Binder edits at the surface of subtilisin-like protease SBT1.5

Target, subtilisin-like protease SBT1.5 from Pentapetalae (possibly a single domain): MGAGQIDPNKALDPGLIYDATPQDYVNLLCALNYTQKQILTITRSGSYNCTKPSFDLNYPSFIALYSNKTRSVVLKFKRTVTNVGDGAAIHRAKVTEPKGSVLTVSPETLSFRYRNEKLSYHVLIKYSKYKKENISYGDLVWIEDGGTHSVRSPIVVAPSGIV

Starting design, a 64-residue minibinder: QDYGYLRATKSELELYFSILEALKEKAEKEGNKAAAVIYHVFKKGAENIIKQDGLYYPIVPDVQ

The predicted pose of the binder on its target:
């Protein structure tokens, strides 16, 4: 008996998707201070560059890293989703905040006019450290009004350093 | 409850997993907790991948 059994029809009709390119993934390597040689080795291609390094990959999860040296942190994420449903759709944000955090989602409603429209939103995570080296979990769910689509993004708040 | 999905060709997906594996290896070698958490979450997020010409469904481990 499986508890995480995949429904093939829901996977074929996710409602919203997160698009990204190979260069977007390389931009994350760049932000993590990978060298050009390391990037060449990993990607087996010299066609990528580090002109726009970014920790903020367009990915369906959120990783908020805090320093053990500060009492609080504010992190901002930008996400862009593509409506791959059949037409116009309205999605509303539902947030389960990781312990110790306050989340602001802007906007809280995504109103798509047509299939393949791209809309962006921001997530602001304010985290106040209440315990050293703690990992806290939550999520953001985009729930479709009057429809069947529900798109969940896990949120992890975790320490960024080595003791 | 539906998970967020990525869209990728087969070659893009293979590249993405190569990058994630390299990031994981570096984090393990360096003892970097932040990077290890990033790779753990990204690996869990790989369960939410959809490929246009061959469908990969989110995989959640079966409870046996």

The site combines exposed backbone at target Y18 and R152, which pairs with the binder's first strand, and a largely hydrophobic surface including target Y25, L28, L29, Y59 and I63, which meets two binder helices. All structures and outcomes below are computed predictions, and real binding may differ.

1. Y to F at position 16 and I to T at position 38 leave predicted affinity about level, and neither is kept. In the first helix, binder F16 lacks the hydroxyl of Y16 and loses a hydrogen bond to the target A20 backbone, resting instead against target Y25 and Y59. Binder T38, like the isoleucine, contacts target I63.

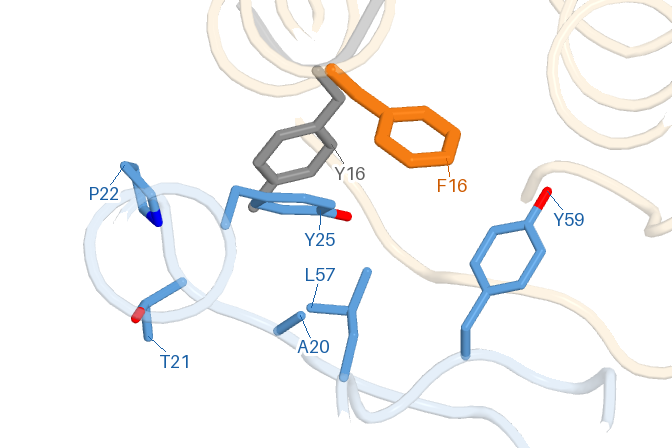
Y to F at position 16 near target A20, Y25 and Y59, with the old side chain gray, the new one orange and target residues blue. Throughout, dashed lines are the polar contacts of just the one model drawn; a bond that most other predictions lack is treated as absent in the text.

2. With E to L at position 12 and G to I at position 45, predicted affinity falls. Binder E12 lies against target P22, and binder G45 grazes target Y59. The discarded variant has no reliable placement, so crowding at position 45 is only a possibility.

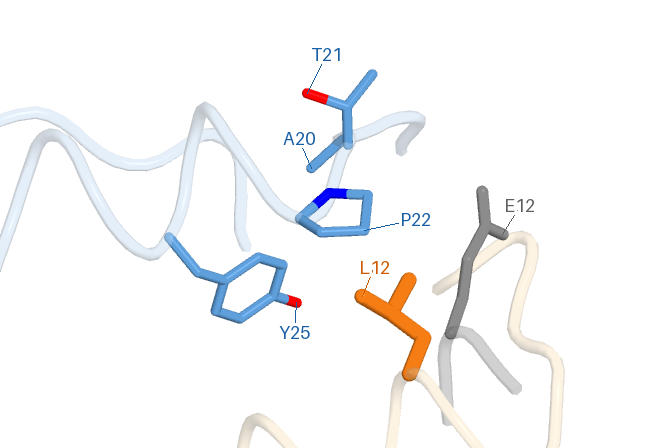
E to L at position 12, with target T21, P22 and Y25.

3. R to I at position 7, E to Y at position 12 and G to W at position 45 make predicted affinity fall sharply. No dependable pose emerges, and the edits are dropped. Losing the salt bridge from binder R7 to target D19 may contribute, as may the bulk of two new aromatic groups.

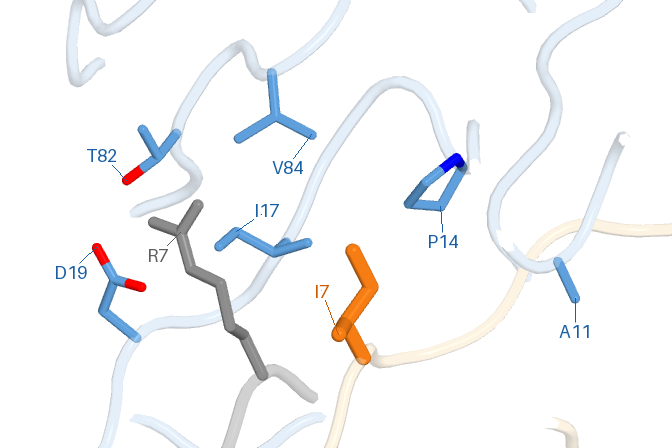
R to I at position 7, with target I17 and D19.

4. Y to F at position 16 and I to M at position 19 bring a large rise in predicted affinity, and both enter the working design. Binder F16 again meets target Y25 and Y59, while binder M19 keeps target Y25 and L29 but leaves I42. Binder R7 gains a backbone hydrogen bond to target Y18, as it also does in step 1. Flexible methionine may fit this hydrophobic surface better than branched isoleucine, although neither edit is tested alone.

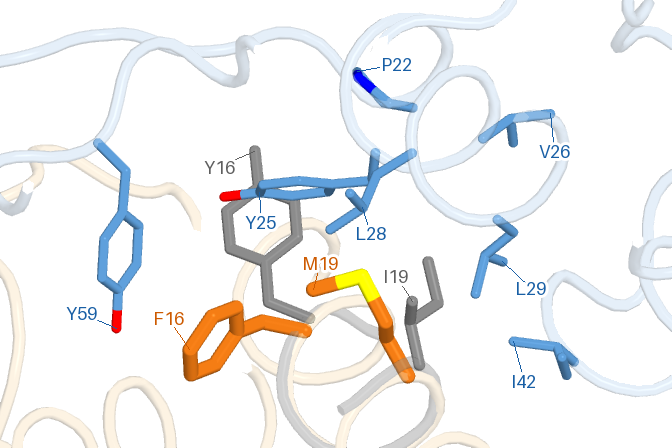
I to M at position 19 and Y to F at position 16, with target Y25, L29 and Y59.

5. After I to R at position 38 and Q to K at position 52, predicted affinity falls steeply. Binder I38, in the second helix, sits among target L28, L32 and I63, whereas binder Q52 only brushes target A11. The variant cannot be placed reliably and is dropped; burying a charge at position 38 is a plausible cost.

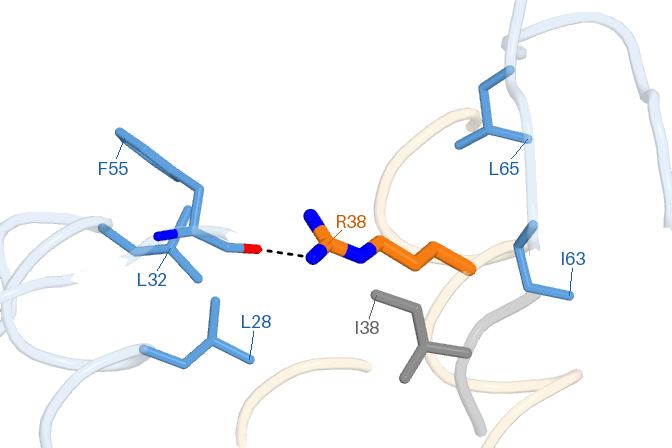
I to R at position 38, with target L28, L32 and I63.

6. The edits are L to I at position 15, M to R at position 19 and V to W at position 63, and predicted affinity falls far. Beforehand, binder L15 and M19 share target Y25, and binder V63 touches target Y137. Arginine probably suits the hydrophobic surroundings of position 19 poorly, but the rejected variant's contacts are uncertain.

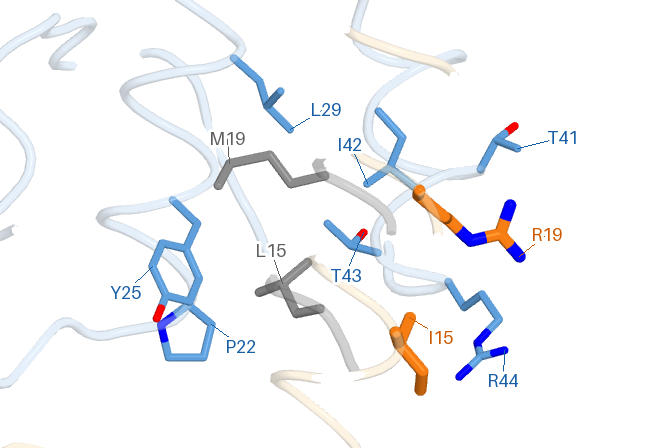
M to R at position 19 and L to I at position 15, overlaid on the earlier pose beside target P22, Y25 and L29.

7. L to R at position 6 with Y to I at position 57 causes a large fall in predicted affinity and is set aside. Binder L6 lies against target Y18, Y59 and P60, while binder Y57 has no lasting target contact. A long, charged side chain may fit badly among those rings, though no trustworthy pose shows this.

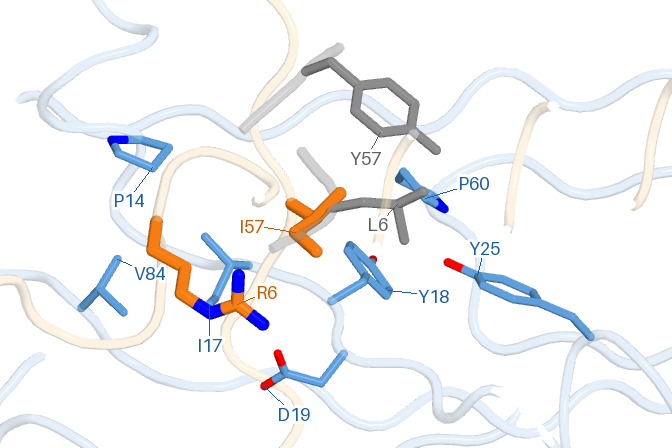
L to R at position 6 and Y to I at position 57, overlaid on the earlier pose beside target I17, Y18 and P60.

8. With R to D at position 7 and L to A at position 23, predicted affinity falls sharply. In the unchanged working design, binder R7 forms a salt bridge with target D19, and the binder L23 backbone bonds to target Y34. The variant's pose is unresolved, but aspartate would be expected to repel target D19.

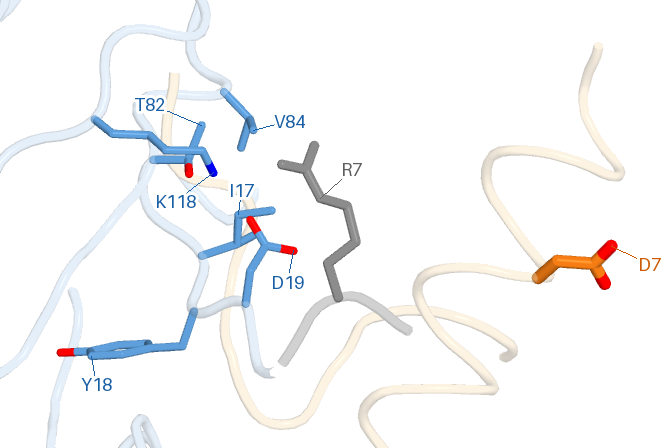
R to D at position 7, overlaid on the earlier pose beside target I17, D19 and K118.

9. Following K to R at position 26 and V to Y at position 37, predicted affinity rises, and both are carried forward. Binder R26 preserves a hydrogen bond to the target L32 backbone and contact with target Y34. Binder Y37 trades target L65 and A158 for I135. The binder also shifts, bringing its F16 and M19 onto target L57, so the benefit may be spread across the interface.

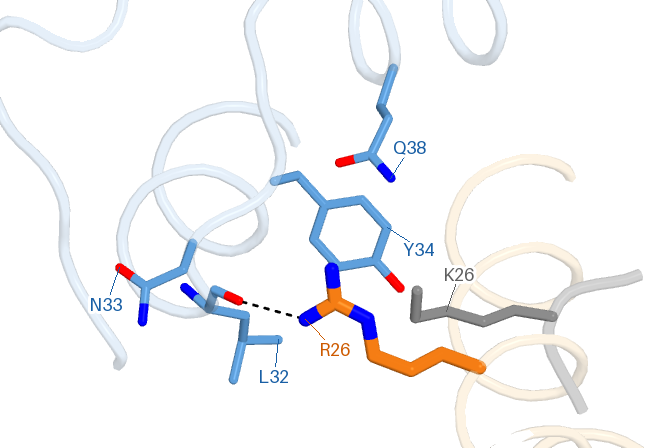
K to R at position 26, with target L32 and Y34.

10. L to S at position 6 and P to L at position 58 lead to a fall in predicted affinity and are not retained. Binder S6 replaces leucine's glancing contacts with a hydrogen bond to the target Y18 backbone; position 58 has no stable target contact either way. Binder R7 loses its own backbone bond to target Y18, and binder Y3 leaves target R152 and P154, which may outweigh the gains.

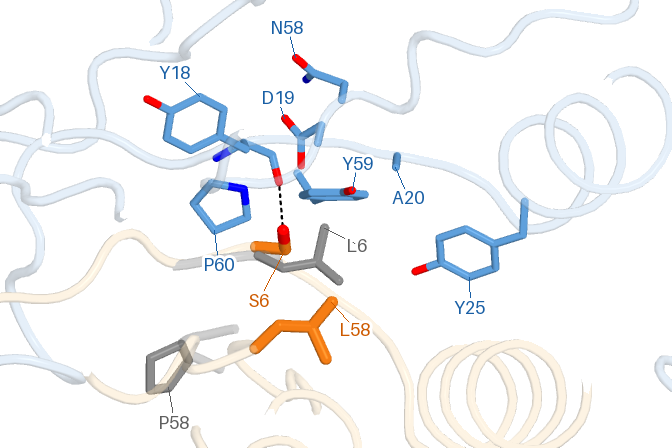
L to S at position 6 and P to L at position 58, with target Y18, Y59 and P60.

11. When L to S at position 6 accompanies R to K at position 26, predicted affinity falls steeply, and the working design stands. Binder L6 touches the target only lightly, and lysine has already shown the same bond as binder R26 to the target L32 backbone. With no reliable new pose, the contacts do not explain the result.

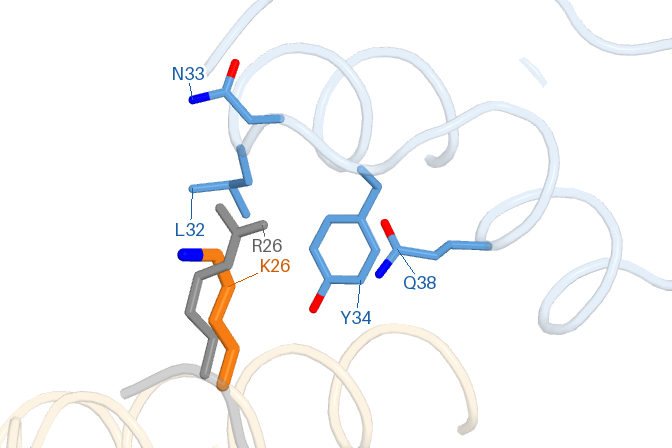
R to K at position 26, with target L32, N33 and Y34.

12. R to K at position 26, N to S at position 32 and I to K at position 50 produce a rise in predicted affinity, and all join the working design. Binder K26 keeps the bond to target L32 and adds packing there, while binder S32 gives up asparagine's bonds to target S160. Unlike the isoleucine, binder K50 engages the target, bonding to its K10 backbone and touching its L12. This new anchor may help, but the pose also moves.

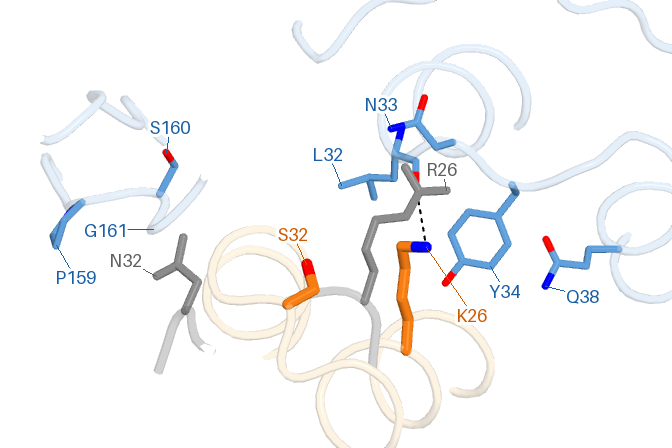
R to K at position 26 and N to S at position 32, with target L32, Y34 and S160.

13. With Q to G at position 1 and P to V at position 61, predicted affinity is essentially unchanged, and neither is adopted. Binder G1 loses glutamine's contact with target D13 and backbone bond to target S150. Binder V61 gains a backbone bond to target R152 where proline only skims target P154, so the effects may cancel.

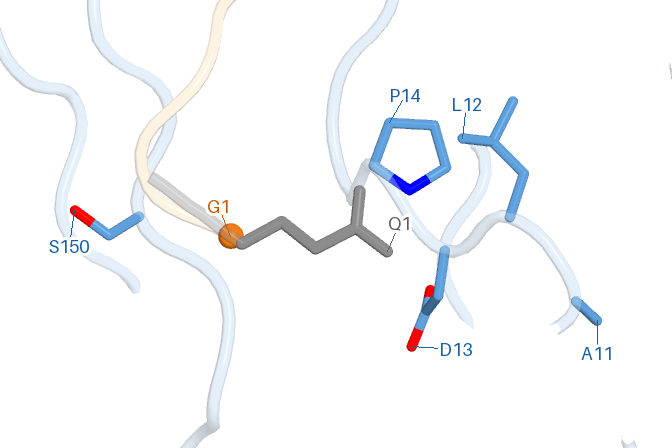
Q to G at position 1, with target D13 and S150.

14. R to V at position 7 and Q to Y at position 52 make predicted affinity fall markedly and are discarded. Binder V7 retains contact with target I17 and backbone pairing with target Y18, but cannot form the salt bridge to target D19. Binder Y52 still touches target L12 without glutamine's hydrogen bond. Packing alone seems a poor substitute for these polar contacts.

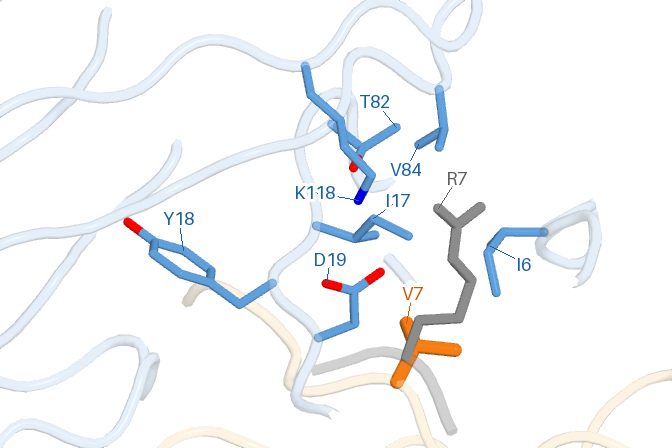
R to V at position 7, with target I17, Y18 and D19.

15. After L to D at position 6 and F to H at position 16, predicted affinity falls far below that of the working design. Binder D6 loses leucine's contacts with target Y18, D19 and Y59, perhaps through repulsion from D19. Binder H16 keeps both aromatic neighbours and adds a hydrogen bond to target Y59, but the pose changes and binder G4 unpairs from target R152.

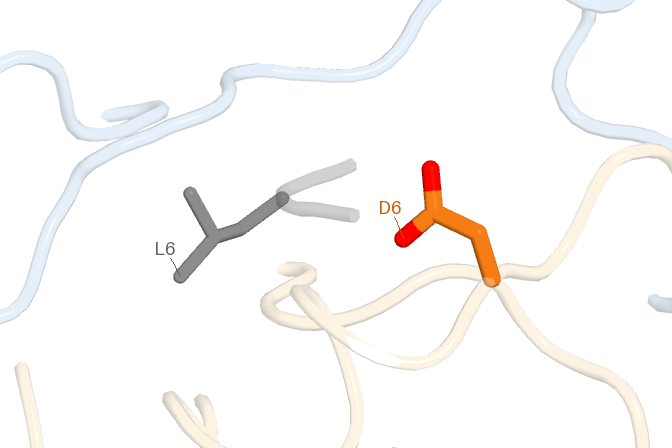
L to D at position 6, with the old binder overlaid on the new pose and no target residue near enough to draw.

16. With L to S at position 6 and Y to V at position 37, predicted affinity rises, and both are kept. Binder S6 retains only target Y59 among leucine's partners, and binder V37 keeps target L65 and A158 while releasing I135. These reduced contacts do not explain the gain. Serine also appears in steps 10 and 11, so its value probably depends on the surrounding sequence.

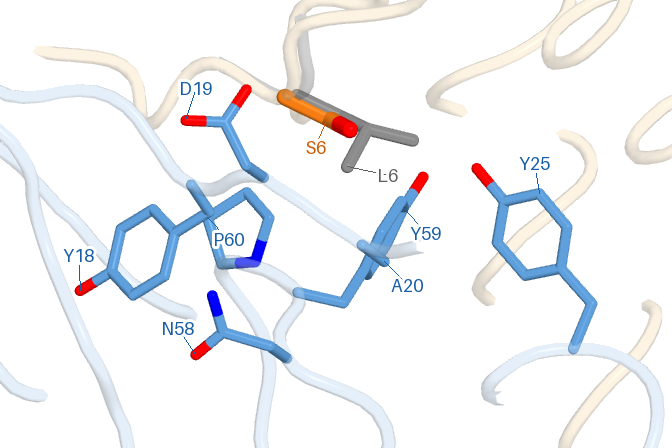
L to S at position 6, with target Y18, D19 and Y59.

17. G to M at position 4 and V to F at position 37 give a large fall in predicted affinity and are rejected. Binder M4 touches target P60, R152 and S153 but loses glycine's backbone bond to R152, while binder F37 exchanges target L65 for I135. Binder S6 also leaves target Y59, suggesting that the added bulk disturbs the first strand.

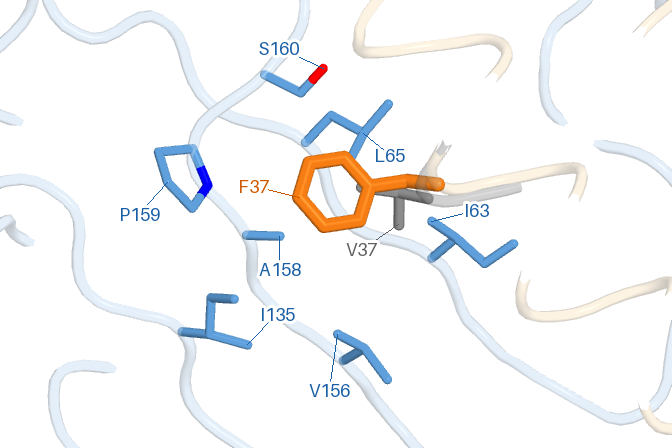
V to F at position 37, with target L65, I135 and A158.

18. For A to R at position 34, G to M at position 45 and D to Y at position 62, predicted affinity falls sharply, and none is kept. Binder R34 reaches target L32, F55 and L65 but loses alanine's backbone bond to target S160, and binder M45 makes only marginal contact. Binder Y62 swaps a salt bridge with target R152 for a bond to the target G4 backbone. The lost polar contacts and shifted pose may account for the fall.

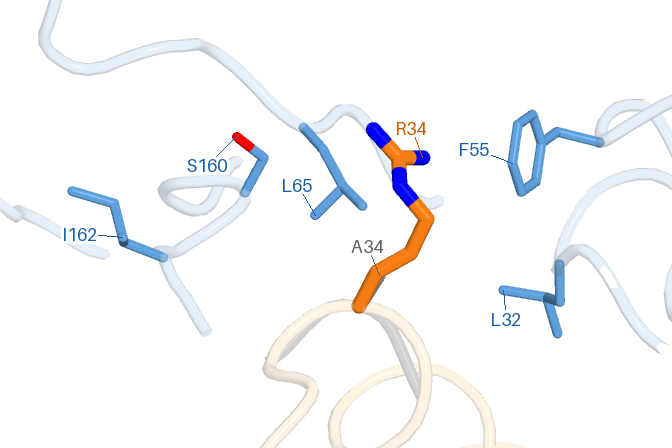
A to R at position 34, with target L32, F55, L65 and S160.

The best design comes from step 16, with predicted affinity far above the start and S6, F16, M19, S32 and K50 as its new residues: QDYGYSRATKSELELFFSMLEALKEKAEKEGSKAAAVIYHVFKKGAENIKKQDGLYYPIVPDVQ

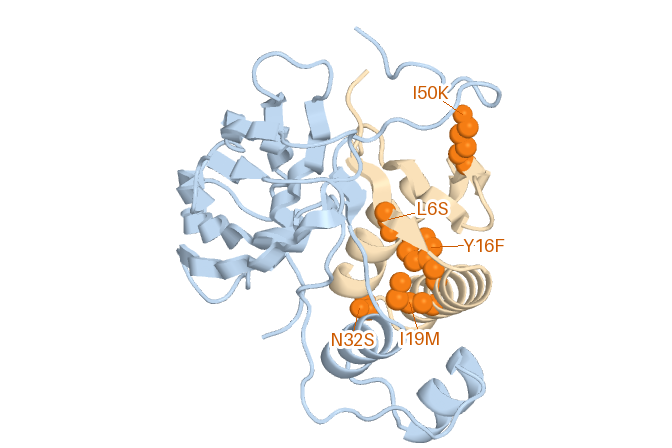
The final complex, with the target pale blue, the binder pale orange and side chains that differ from the start as orange spheres.

Because every step combines edits, preferences at single positions are inferences. The predictions favor hydrophobic helix faces: binder L15, F16 and M19 around target Y25, binder I38 and F42 around target L28, and binder V37 against target L65 and A158, where tyrosine also works in some sequences. They favor a first strand paired with the backbone of target R152 and Y18, with glycine at binder position 4, leucine or serine at 6 depending on context, and arginine at 7 facing target D19. At the edges, binder K26 and Q52 supply hydrogen bonds to target backbone, binder K50 rests on target L12, and binder K33 and D62 pair with target E133 and R152. The predictions disfavor variants that put charge at binder positions 6, 19 or 38, add bulk at positions 4, 34 or 45, or give up the salt bridges at positions 7 and 62.